# Side-chain swaps in a minibinder against tRNA-specific adenosine deaminase

The site on this Deferribacterales tRNA-specific adenosine deaminase posed a mixed chemical problem: a binder had to cover hydrophobic side chains on a helix and an adjoining strand while accommodating acidic residues near the N-terminus and numerous basic ones elsewhere. Structures and outcomes alike came from computational prediction, not from measurement.

Target sequence: MDDIDLLFMKKTIQVAKRALKYDDVPIGAIVVMDGKIIASGYNRKKTTKNPLDHAEIIAMKKAARKIGDWRLNNCVLYSTLEPCIMCAGAILHYRIKRVVFGTLEPKFGGVVSNDRIFDIKTLNHRVEYEFGFFEEEIKGMMRDFFKKVRGKMC

Starting minibinder, 76 residues: GLRRIALKLLEFMDGDEEAFREAIRLARRMYRRSKDPRERRRLRIMMNLGKVEQLARENGLEDEDTEDLQDEVEVV

Structure prediction before any mutation:
């Protein structure tokens, strides 16, 4: 387990908590280039009324704008939760070098849990990936959010 | 080593303000003694992350406000 990945994942968790202010799922993402955080994003689907506004998409769009290039091939994306199919496809289009995520998403995860998008052999871009960072903290944060949502609906 | 510095930075990020000073002290000491370019780069990354976090807390800044600070922070 890499010490730098631990620190950046802890920061990503802090970013994820920002979504709670807006009653959105506490999912966060950061883009790191040359050891520096150049962009961050948290789930904003409810605020922006756009189902495409996942943390990963927001962070990569901001990074691309900051760099002035859509190719993020020298960047590492950190995400609290396993990217879904949509975000995994976006990661490929942005040419991200490496993805690190905290814990699996069994229902919608597109990297390990279900579709294994990055392992498709016909792709012309390889994305390195690793996971298993702060899993209990992230799962706890997700459980607390959904427990609150369920209680409100009762 | 690097793990000890990382653990201190995690303590700082969890709210232990005194852990910051110890983490930076350890990182600088290791940096001064290191001749390994990879190790020196990793220590710079750790110190920069810690300093940006410390500045953000001192000034009440959010993540969006701190993204540009990393280009201005001197760590060594």
């Amino acid at each position: 387990m890499d010490d730098i990945d631990l620190l950046f994942m802890k920061k990503t968790i802090q970013v994820a908590k920002r979504a709670l202010k807006y009653d959105d799922v506490p999912i966060g993402a950061i883009v790191v280039m040359d050891g520096k955080i150049i962009a961050s994003g948290y789930n904003r689907k409810k605020t922006t009324k756009n189902p495409l506004d996942h943390a990963e998409i927001i962070a990569m769009k901001k990074a691309a704008r900051k760099i002035g290039d859509w190719r993020l091939n020298n960047c590492v994306l950190y995400s609290t939760l396993e990217p879904c199919i949509m975000c995994a496809g976006a990661i490929l289009h942005y040419r991200i070098k490496r993805v690190v995520f905290g814990t699996l998403e069994p229902k919608f995860g597109g990297v390990v849990s279900n579709d294994r998008i990055f392992d498709i052999k016909t792709l012309n871009h390889r994305v390195e990936y690793e996971f298993g960072f702060f899993e209990e903290e992230i799962k706890g944060m997700m459980r607390d959010f959904f427990k609150k949502v369920r209680g409100k609906m009762c | 080593g690097l793990r000890r510095i990382a653990l201190k930075l995690l303590e700082f990020m969890d709210g232990d303000e005194e852990a910051f000073r110890e983490a930076i002290r350890l990182a600088r000491r290791m940096y001064r003694r290191s001749k390994d370019p990879r190790e020196r780069r990793r220590l710079r990354i750790m110190m920069n992350l810690g300093k940006v976090e410390q500045l953000a807390r001192e000034n009440g800044l959010e993540d969006e406000d701190t993204e540009d600070l990393q280009d201005e922070v001197e760590v060594v």

Binder helices 1 and 3 lay against the target helix around Leu7, while an acidic loop and helix 4 reached target Arg18 and the strand from Lys36 to Ser40. Every swap was in the binder, and each variant was compared with its parent, the best design up to that point.

## Ala6Glu/Glu67Asp/Gln70Asp

Ala6Glu/Glu67Asp/Gln70Asp was predicted to bind far worse, and the variant could not be placed reliably. Ala6 had rested on target Asp3, which a glutamate might repel. Glu67 and Gln70 had hydrogen-bonded to the target strand, which shorter aspartates might not reach.

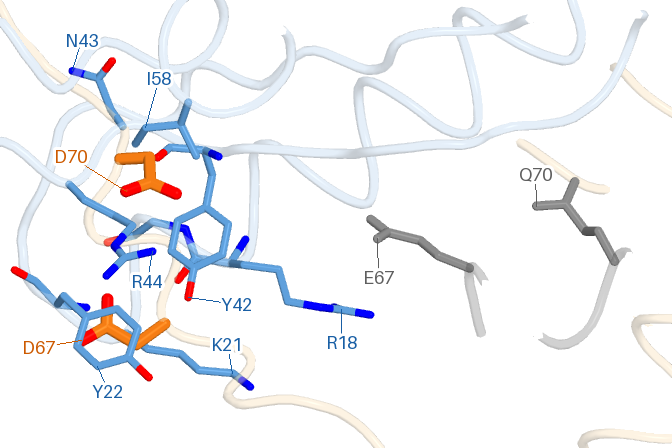
Glu67Asp and Gln70Asp overlaid on the parent's pose, with old side chains gray, new ones orange and target residues, including Arg18, Lys21 and Tyr42, blue. Dashes in these pictures mark polar contacts in a single prediction; the text goes by what most predictions agree on, which may be fewer bonds.

## Met13Ala/Gln70Asn

Met13Ala/Gln70Asn scored far below the parent and gave no dependable binding geometry. Met13 had lain against target Lys10 and Lys11, and Gln70 against target Lys36 and Ile37. Shortening both plausibly removed support from two separate parts of the interface.

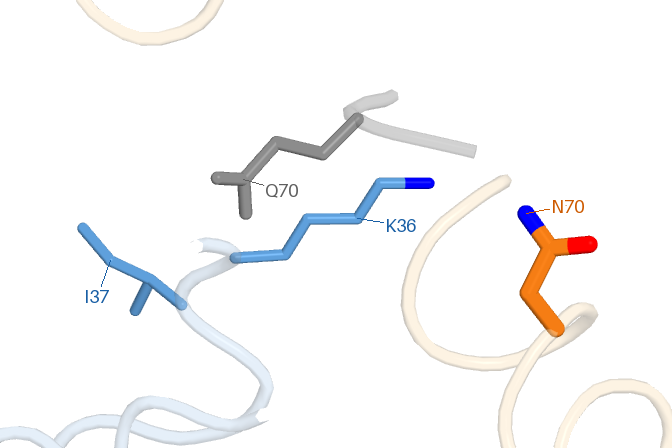
Gln70Asn overlaid on the parent's pose, with target Lys36 and Ile37.

## Arg41Glu/Gln70Tyr

Arg41Glu/Gln70Tyr was predicted to improve binding and became the parent. In helix 4, Tyr70 gave up glutamine's hydrogen bond to the target Ile37 backbone but still covered Lys36 and Ile37, whose aliphatic surfaces may suit a broad ring. Arg41 had only grazed target Asp34 and Gly35, and Glu41 made no lasting contact. Neither swap was tested alone.

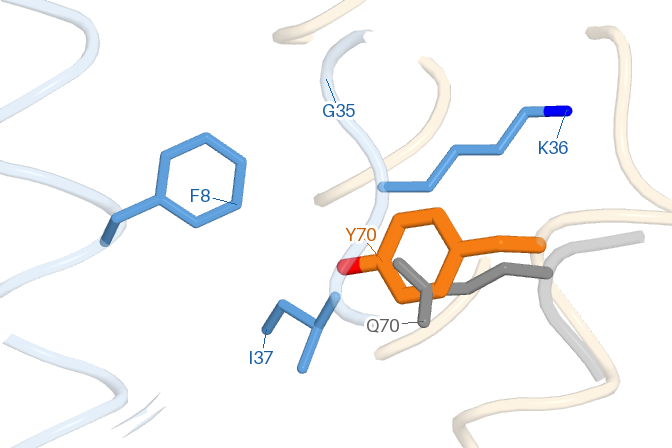
Gln70Tyr with target Phe8, Gly35, Lys36 and Ile37.

## Glu62Arg/Asp71Asn

Glu62Arg/Asp71Asn left predicted binding essentially unchanged, and the parent was kept. Salt bridges to target Arg18 and Lys36 disappeared, while binder Glu67 gained one with target Lys66. The lost pairs either contributed little or were offset by the new one.

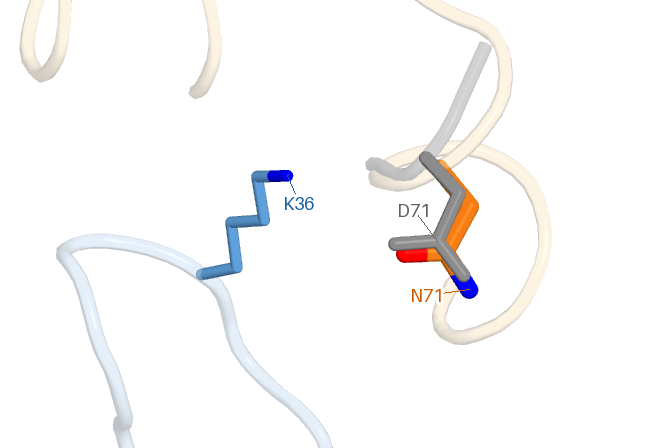
Asp71Asn with target Lys36.

## Leu9Pro/Leu10Gln

Leu9Pro/Leu10Gln was expected to reduce affinity sharply. Leu10 had contacted target Leu7, Lys10 and Phe134, whereas polar Gln10 kept only Phe134. Pro9 still touched the target, but proline lacks the amide hydrogen that helices use and may have distorted helix 1, where Arg3 also lost contacts.

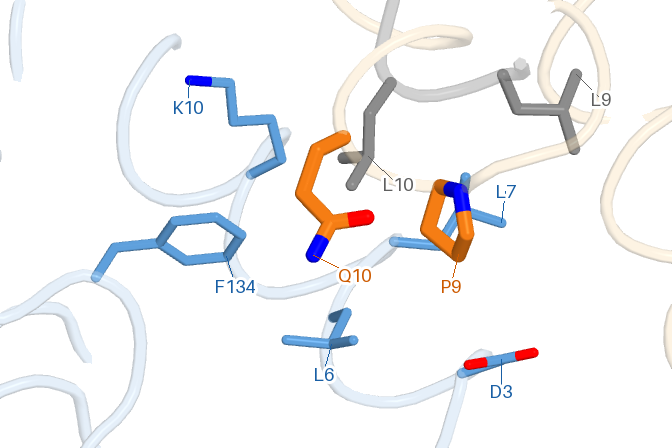
Leu9Pro and Leu10Gln with target Asp3, Leu6, Leu7, Lys10 and Phe134.

## Leu9Met/Asp63Lys

Leu9Met/Asp63Lys was predicted to impair binding. Met9 preserved the contact with target Leu7, but Lys63 lost the loop aspartate's salt bridges to target Lys11 and Arg18. A positive charge probably suited this basic patch poorly. Binder Asp68 and Asp71 lost their salt bridges as well.

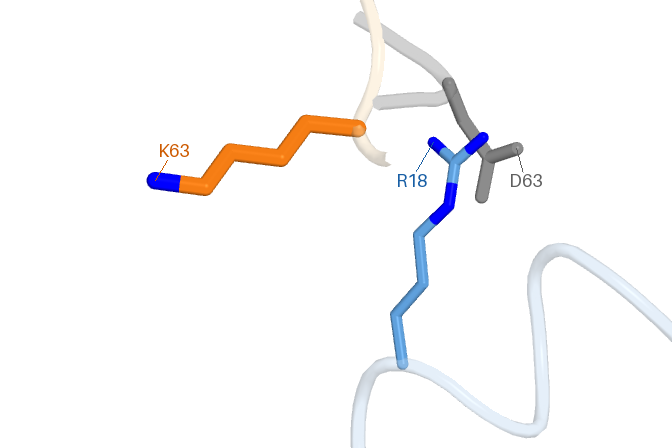
Asp63Lys with target Arg18, the parent overlaid on the variant's pose.

## Ala6Lys/Tyr70Val

With Ala6Lys/Tyr70Val, the design scored far below the parent. Lys6 paired with target Asp3, but binder Arg3 lost hydrogen bonds to target Met1 and Asp3, suggesting competition between the two cations. The smaller Val70 retained target Lys36 but no longer reached Ile37.

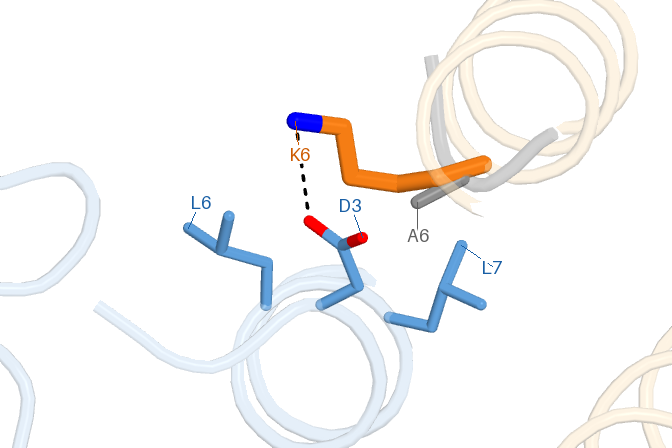
Ala6Lys with target Asp3, Leu6 and Leu7.

## Arg3Lys/Glu62Trp

Arg3Lys/Glu62Trp was predicted to bind much worse. Arg3 had hydrogen-bonded to the target Met1 backbone and paired with target Asp3, which Lys3 merely brushed. Trp62 forfeited the salt bridge to target Arg18 and found no regular partner for its large ring. The cost could not be assigned to either swap alone.

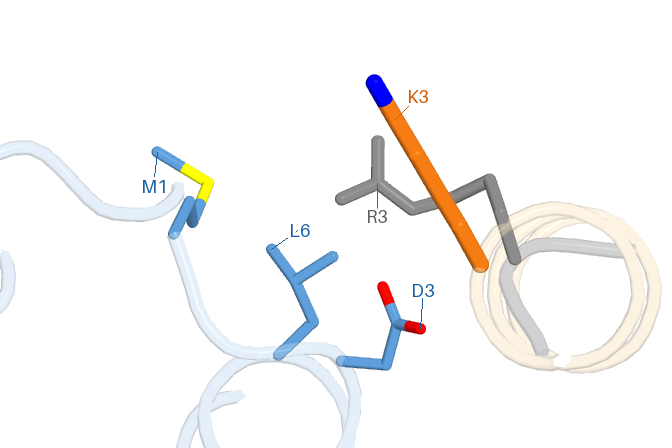
Arg3Lys with target Met1, Asp3 and Leu6.

## Leu49Phe/Glu67Gln

Leu49Phe/Glu67Gln was expected to enhance affinity, and both swaps were carried forward. In the parent's helix 3, Leu49 had contacted only target Phe8. Phe49 spanned target Leu7, Phe8 and Lys11, plausibly filling this largely nonpolar surface better. Gln67 remained against the target strand and hydrogen-bonded to Ser40, though no longer to its backbone.

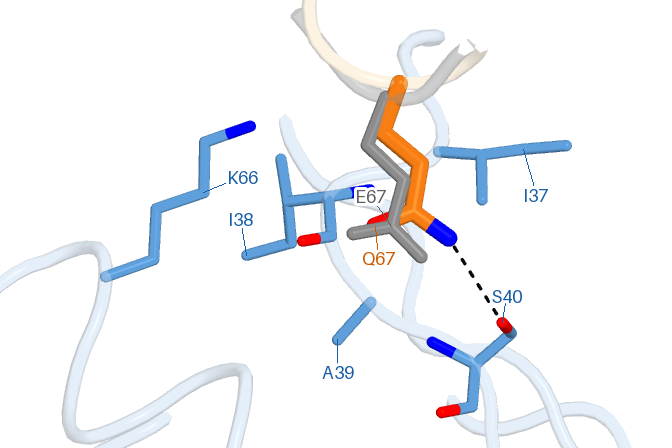
Glu67Gln with target Ile37, Ile38, Ala39, Ser40 and Lys66.

## Arg42Ile/Phe49Asp/Glu53Trp

Arg42Ile/Phe49Asp/Glu53Trp was predicted to impair binding severely, leaving the binder's position uncertain. The swaps removed the charged partners of target Asp2 and Lys11 and substituted a carboxylate for the ring covering target Leu7 and Phe8. Burying that charge would probably be costly.

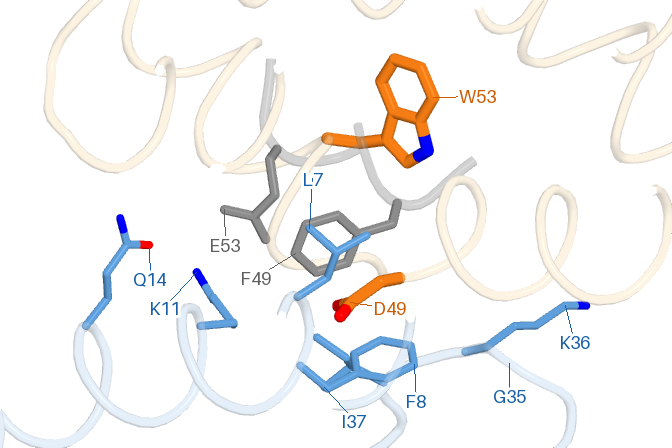
Phe49Asp and Glu53Trp overlaid on the parent's pose, with target Leu7, Phe8 and Lys11.

## Leu10Trp/Met46Phe

Leu10Trp/Met46Phe scored far below the parent. Trp10 contacted target Leu6 in place of Leu7, Phe46 spread onto target Asp3 and Ile4, and binder Ala6 lost touch with Asp3. The two rings may have crowded a region that aliphatic side chains already fitted.

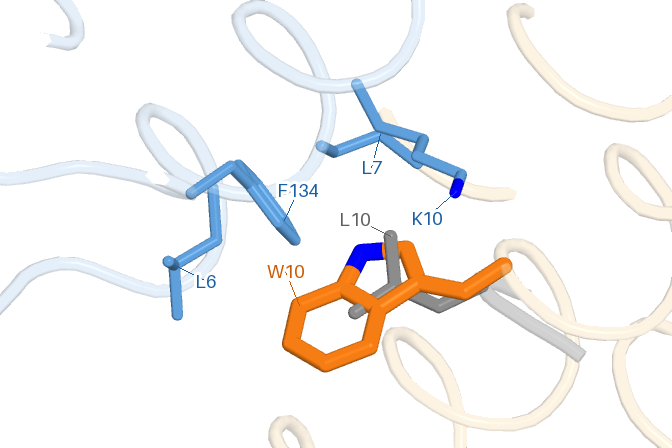
Leu10Trp with target Leu6, Leu7, Lys10 and Phe134.

## Leu2Phe/Arg3Thr/Glu53Asp

Leu2Phe/Arg3Thr/Glu53Asp was expected to reduce affinity greatly. Position 2 stayed peripheral, while Thr3 hydrogen-bonded to target Asp3 but lost the salt bridge and the bond to target Met1. Asp53 still paired with target Lys11 without lying against it. The binder shifted, perhaps to accommodate the shorter side chains, and its Gln67 lost the bond to target Ser40.

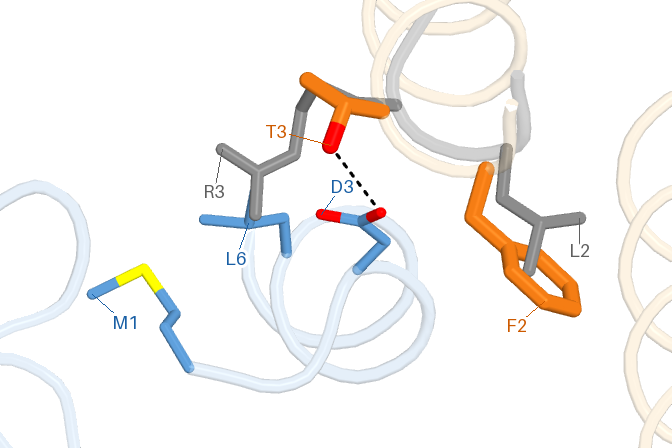
Leu2Phe and Arg3Thr with target Met1, Asp3 and Leu6.

## Met13Gln/Phe49Leu/Glu53Arg

The Met13Gln/Phe49Leu/Glu53Arg variant was predicted to bind far worse, and no trustworthy complex emerged. All three parent residues had touched target Lys11. Reducing the nonpolar cover around that lysine while turning its acidic partner into a cation likely undermined the cluster.

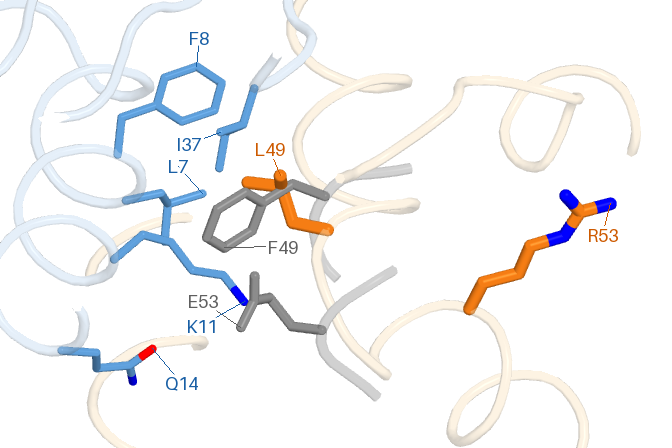
Phe49Leu and Glu53Arg with target Leu7, Phe8, Lys11 and Gln14.

## Leu2Arg/Asp14Trp/Glu53Val

Leu2Arg/Asp14Trp/Glu53Val scored far below the parent, with no reliable placement on the target. Leu2 had made little contact, but Asp14 and Glu53 had paired with target Lys10 and Lys11. Hydrophobic replacements presumably left those adjacent charges uncompensated.

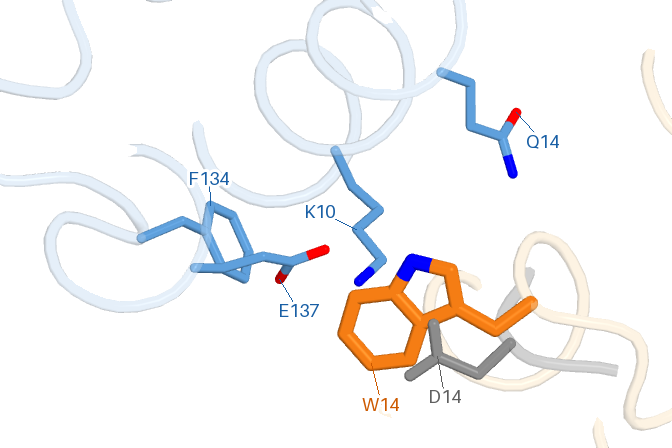
Asp14Trp overlaid on the parent's pose, with target Lys10, Gln14, Phe134 and Glu137.

## Leu9Trp/Met13Glu/Tyr70Ile

For Leu9Trp/Met13Glu/Tyr70Ile, a large reduction in affinity was expected. Trp9 stayed on target Leu7, but binder Leu10 lost that contact. Glu13 touched target Lys10 and Gln14 without forming a salt bridge, and binder Asp14 lost its own. Ile70 no longer held the target strand, so both ends of the interface appeared to suffer.

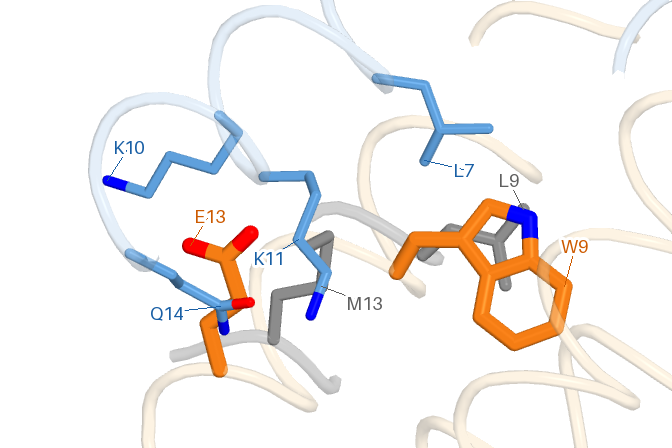
Leu9Trp and Met13Glu with target Leu7, Lys10, Lys11 and Gln14.

## Arg3Lys/Asp63His

Arg3Lys/Asp63His scored about level with the parent, which was retained. Lys3 lost arginine's bonds to target Met1 and Asp3, and His63 lost the salt bridges to target Lys11 and Arg18. Binder Glu64 and Asp65 engaged Arg18 instead, possibly compensating. This suggested that Arg3Lys alone did not explain its earlier result alongside Glu62Trp, although the parents differed.

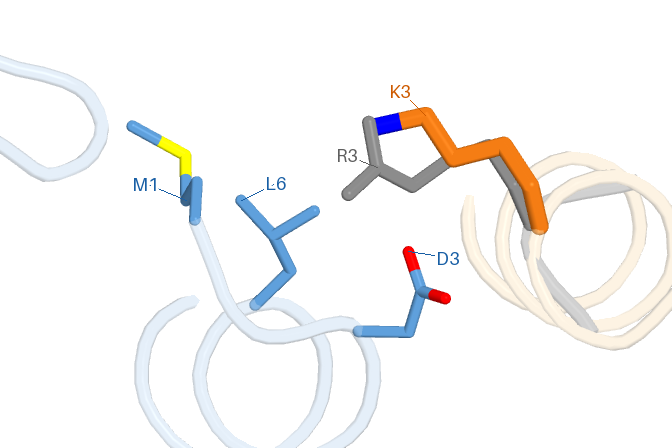
Arg3Lys with target Met1, Asp3 and Leu6.

## Asn59Arg/Glu64Gln/Gln67Glu

Asn59Arg/Glu64Gln/Gln67Glu was predicted to bind better and became the parent. Restored Glu67 regained its hydrogen bond to the target Ser40 backbone, Gln64 gave up a salt bridge to target Lys62, and position 59 made no persistent contact before or after. The loop's contacts also changed: binder Asp65 engaged target Arg18 and Ser40, while Asp63 paired with target Lys21 in place of Arg18. This network may have accounted for the gain, but no swap was isolated.

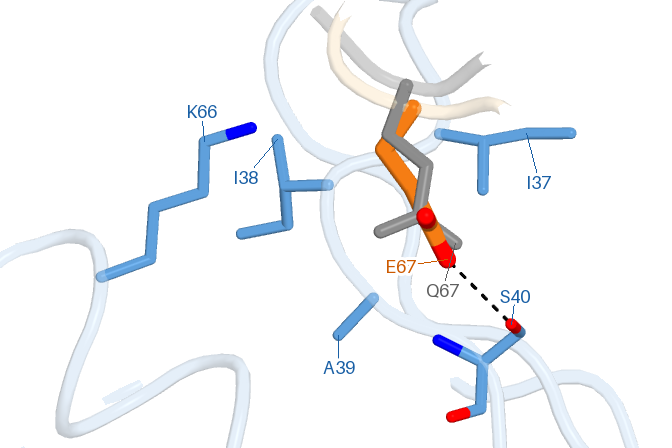
Gln67Glu with target Ile37, Ile38, Ala39, Ser40 and Lys66.

## Phe49Trp/Asp65Trp

Phe49Trp/Asp65Trp was predicted to impair binding. Trp49 kept phenylalanine's partners and added a hydrogen bond to the target Leu7 backbone. Trp65 settled against target Lys11, Val15 and Ile37 but sacrificed salt bridges to target Arg18 and Lys62. The added packing apparently did not repay those losses and others in binder helix 1.

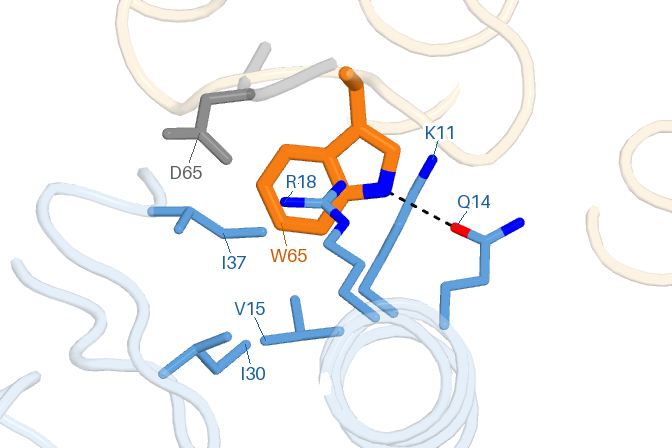
Asp65Trp with target Lys11, Gln14, Val15, Arg18 and Ile37, the parent overlaid on the variant's pose.

## Phe49Val/Glu53Asp/Asp65Ala

Phe49Val/Glu53Asp/Asp65Ala scored far below the parent. Val49 reached only target Phe8, Asp53 kept the salt bridge to target Lys11 but not the packing, and Ala65 lost the bonds to target Arg18, Ser40 and Lys62. Shorter reach and lost charge probably acted together.

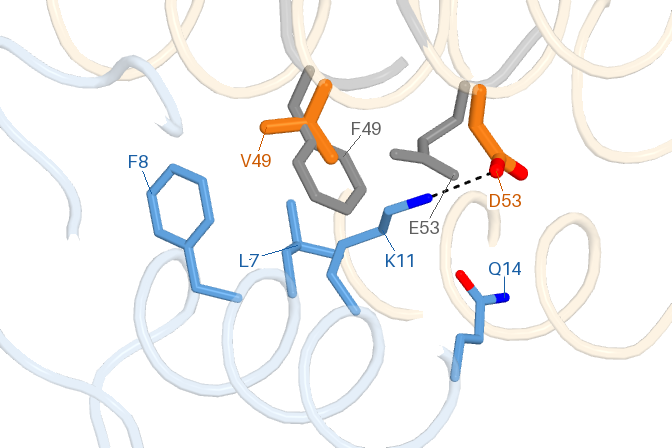
Phe49Val and Glu53Asp with target Leu7, Phe8, Lys11 and Gln14.

## Arg41Glu/Leu49Phe/Asn59Arg/Glu64Gln/Gln70Tyr

The best design differed from the start by Arg41Glu/Leu49Phe/Asn59Arg/Glu64Gln/Gln70Tyr. It was predicted to bind far better than the start, with a confidently modelled interface.

Final sequence: GLRRIALKLLEFMDGDEEAFREAIRLARRMYRRSKDPRERERLRIMMNFGKVEQLARERGLEDQDTEDLYDEVEVV

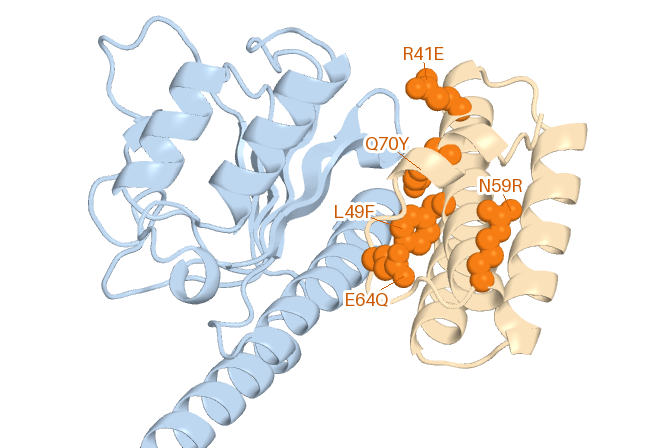
The final complex, with the target pale blue, the binder pale orange and side chains that differ from the start as orange spheres.

The predictions favored a fitted nonpolar center: binder Leu9, Leu10, Ile45, Met46 and Phe49 around target Leu7 and Phe8, Met13 along target Lys10 and Lys11, and a small Ala6 against target Asp3. On the target strand, they favored aromatic Tyr70 over Lys36 and Ile37, and a long hydrogen-bonding side chain, glutamate or glutamine, at binder position 67 to reach Ser40.

Around that center, the favored design matched charges, with binder Arg3 and Arg42 facing target Asp3 and Asp2, binder Asp14 and Glu53 facing target Lys10 and Lys11, and an acidic loop, including Asp65, near target Arg18. Binder positions 3, 62, 63 and 71 tolerated some swaps. Because swaps always came in groups, individual effects remained inferences, but the predictions argued against proline in helix 1, added bulk at 10 and 46, charge at 6, lysine at 63, smaller side chains at 49 and 70, and replacing Met13, Glu53 or Asp65.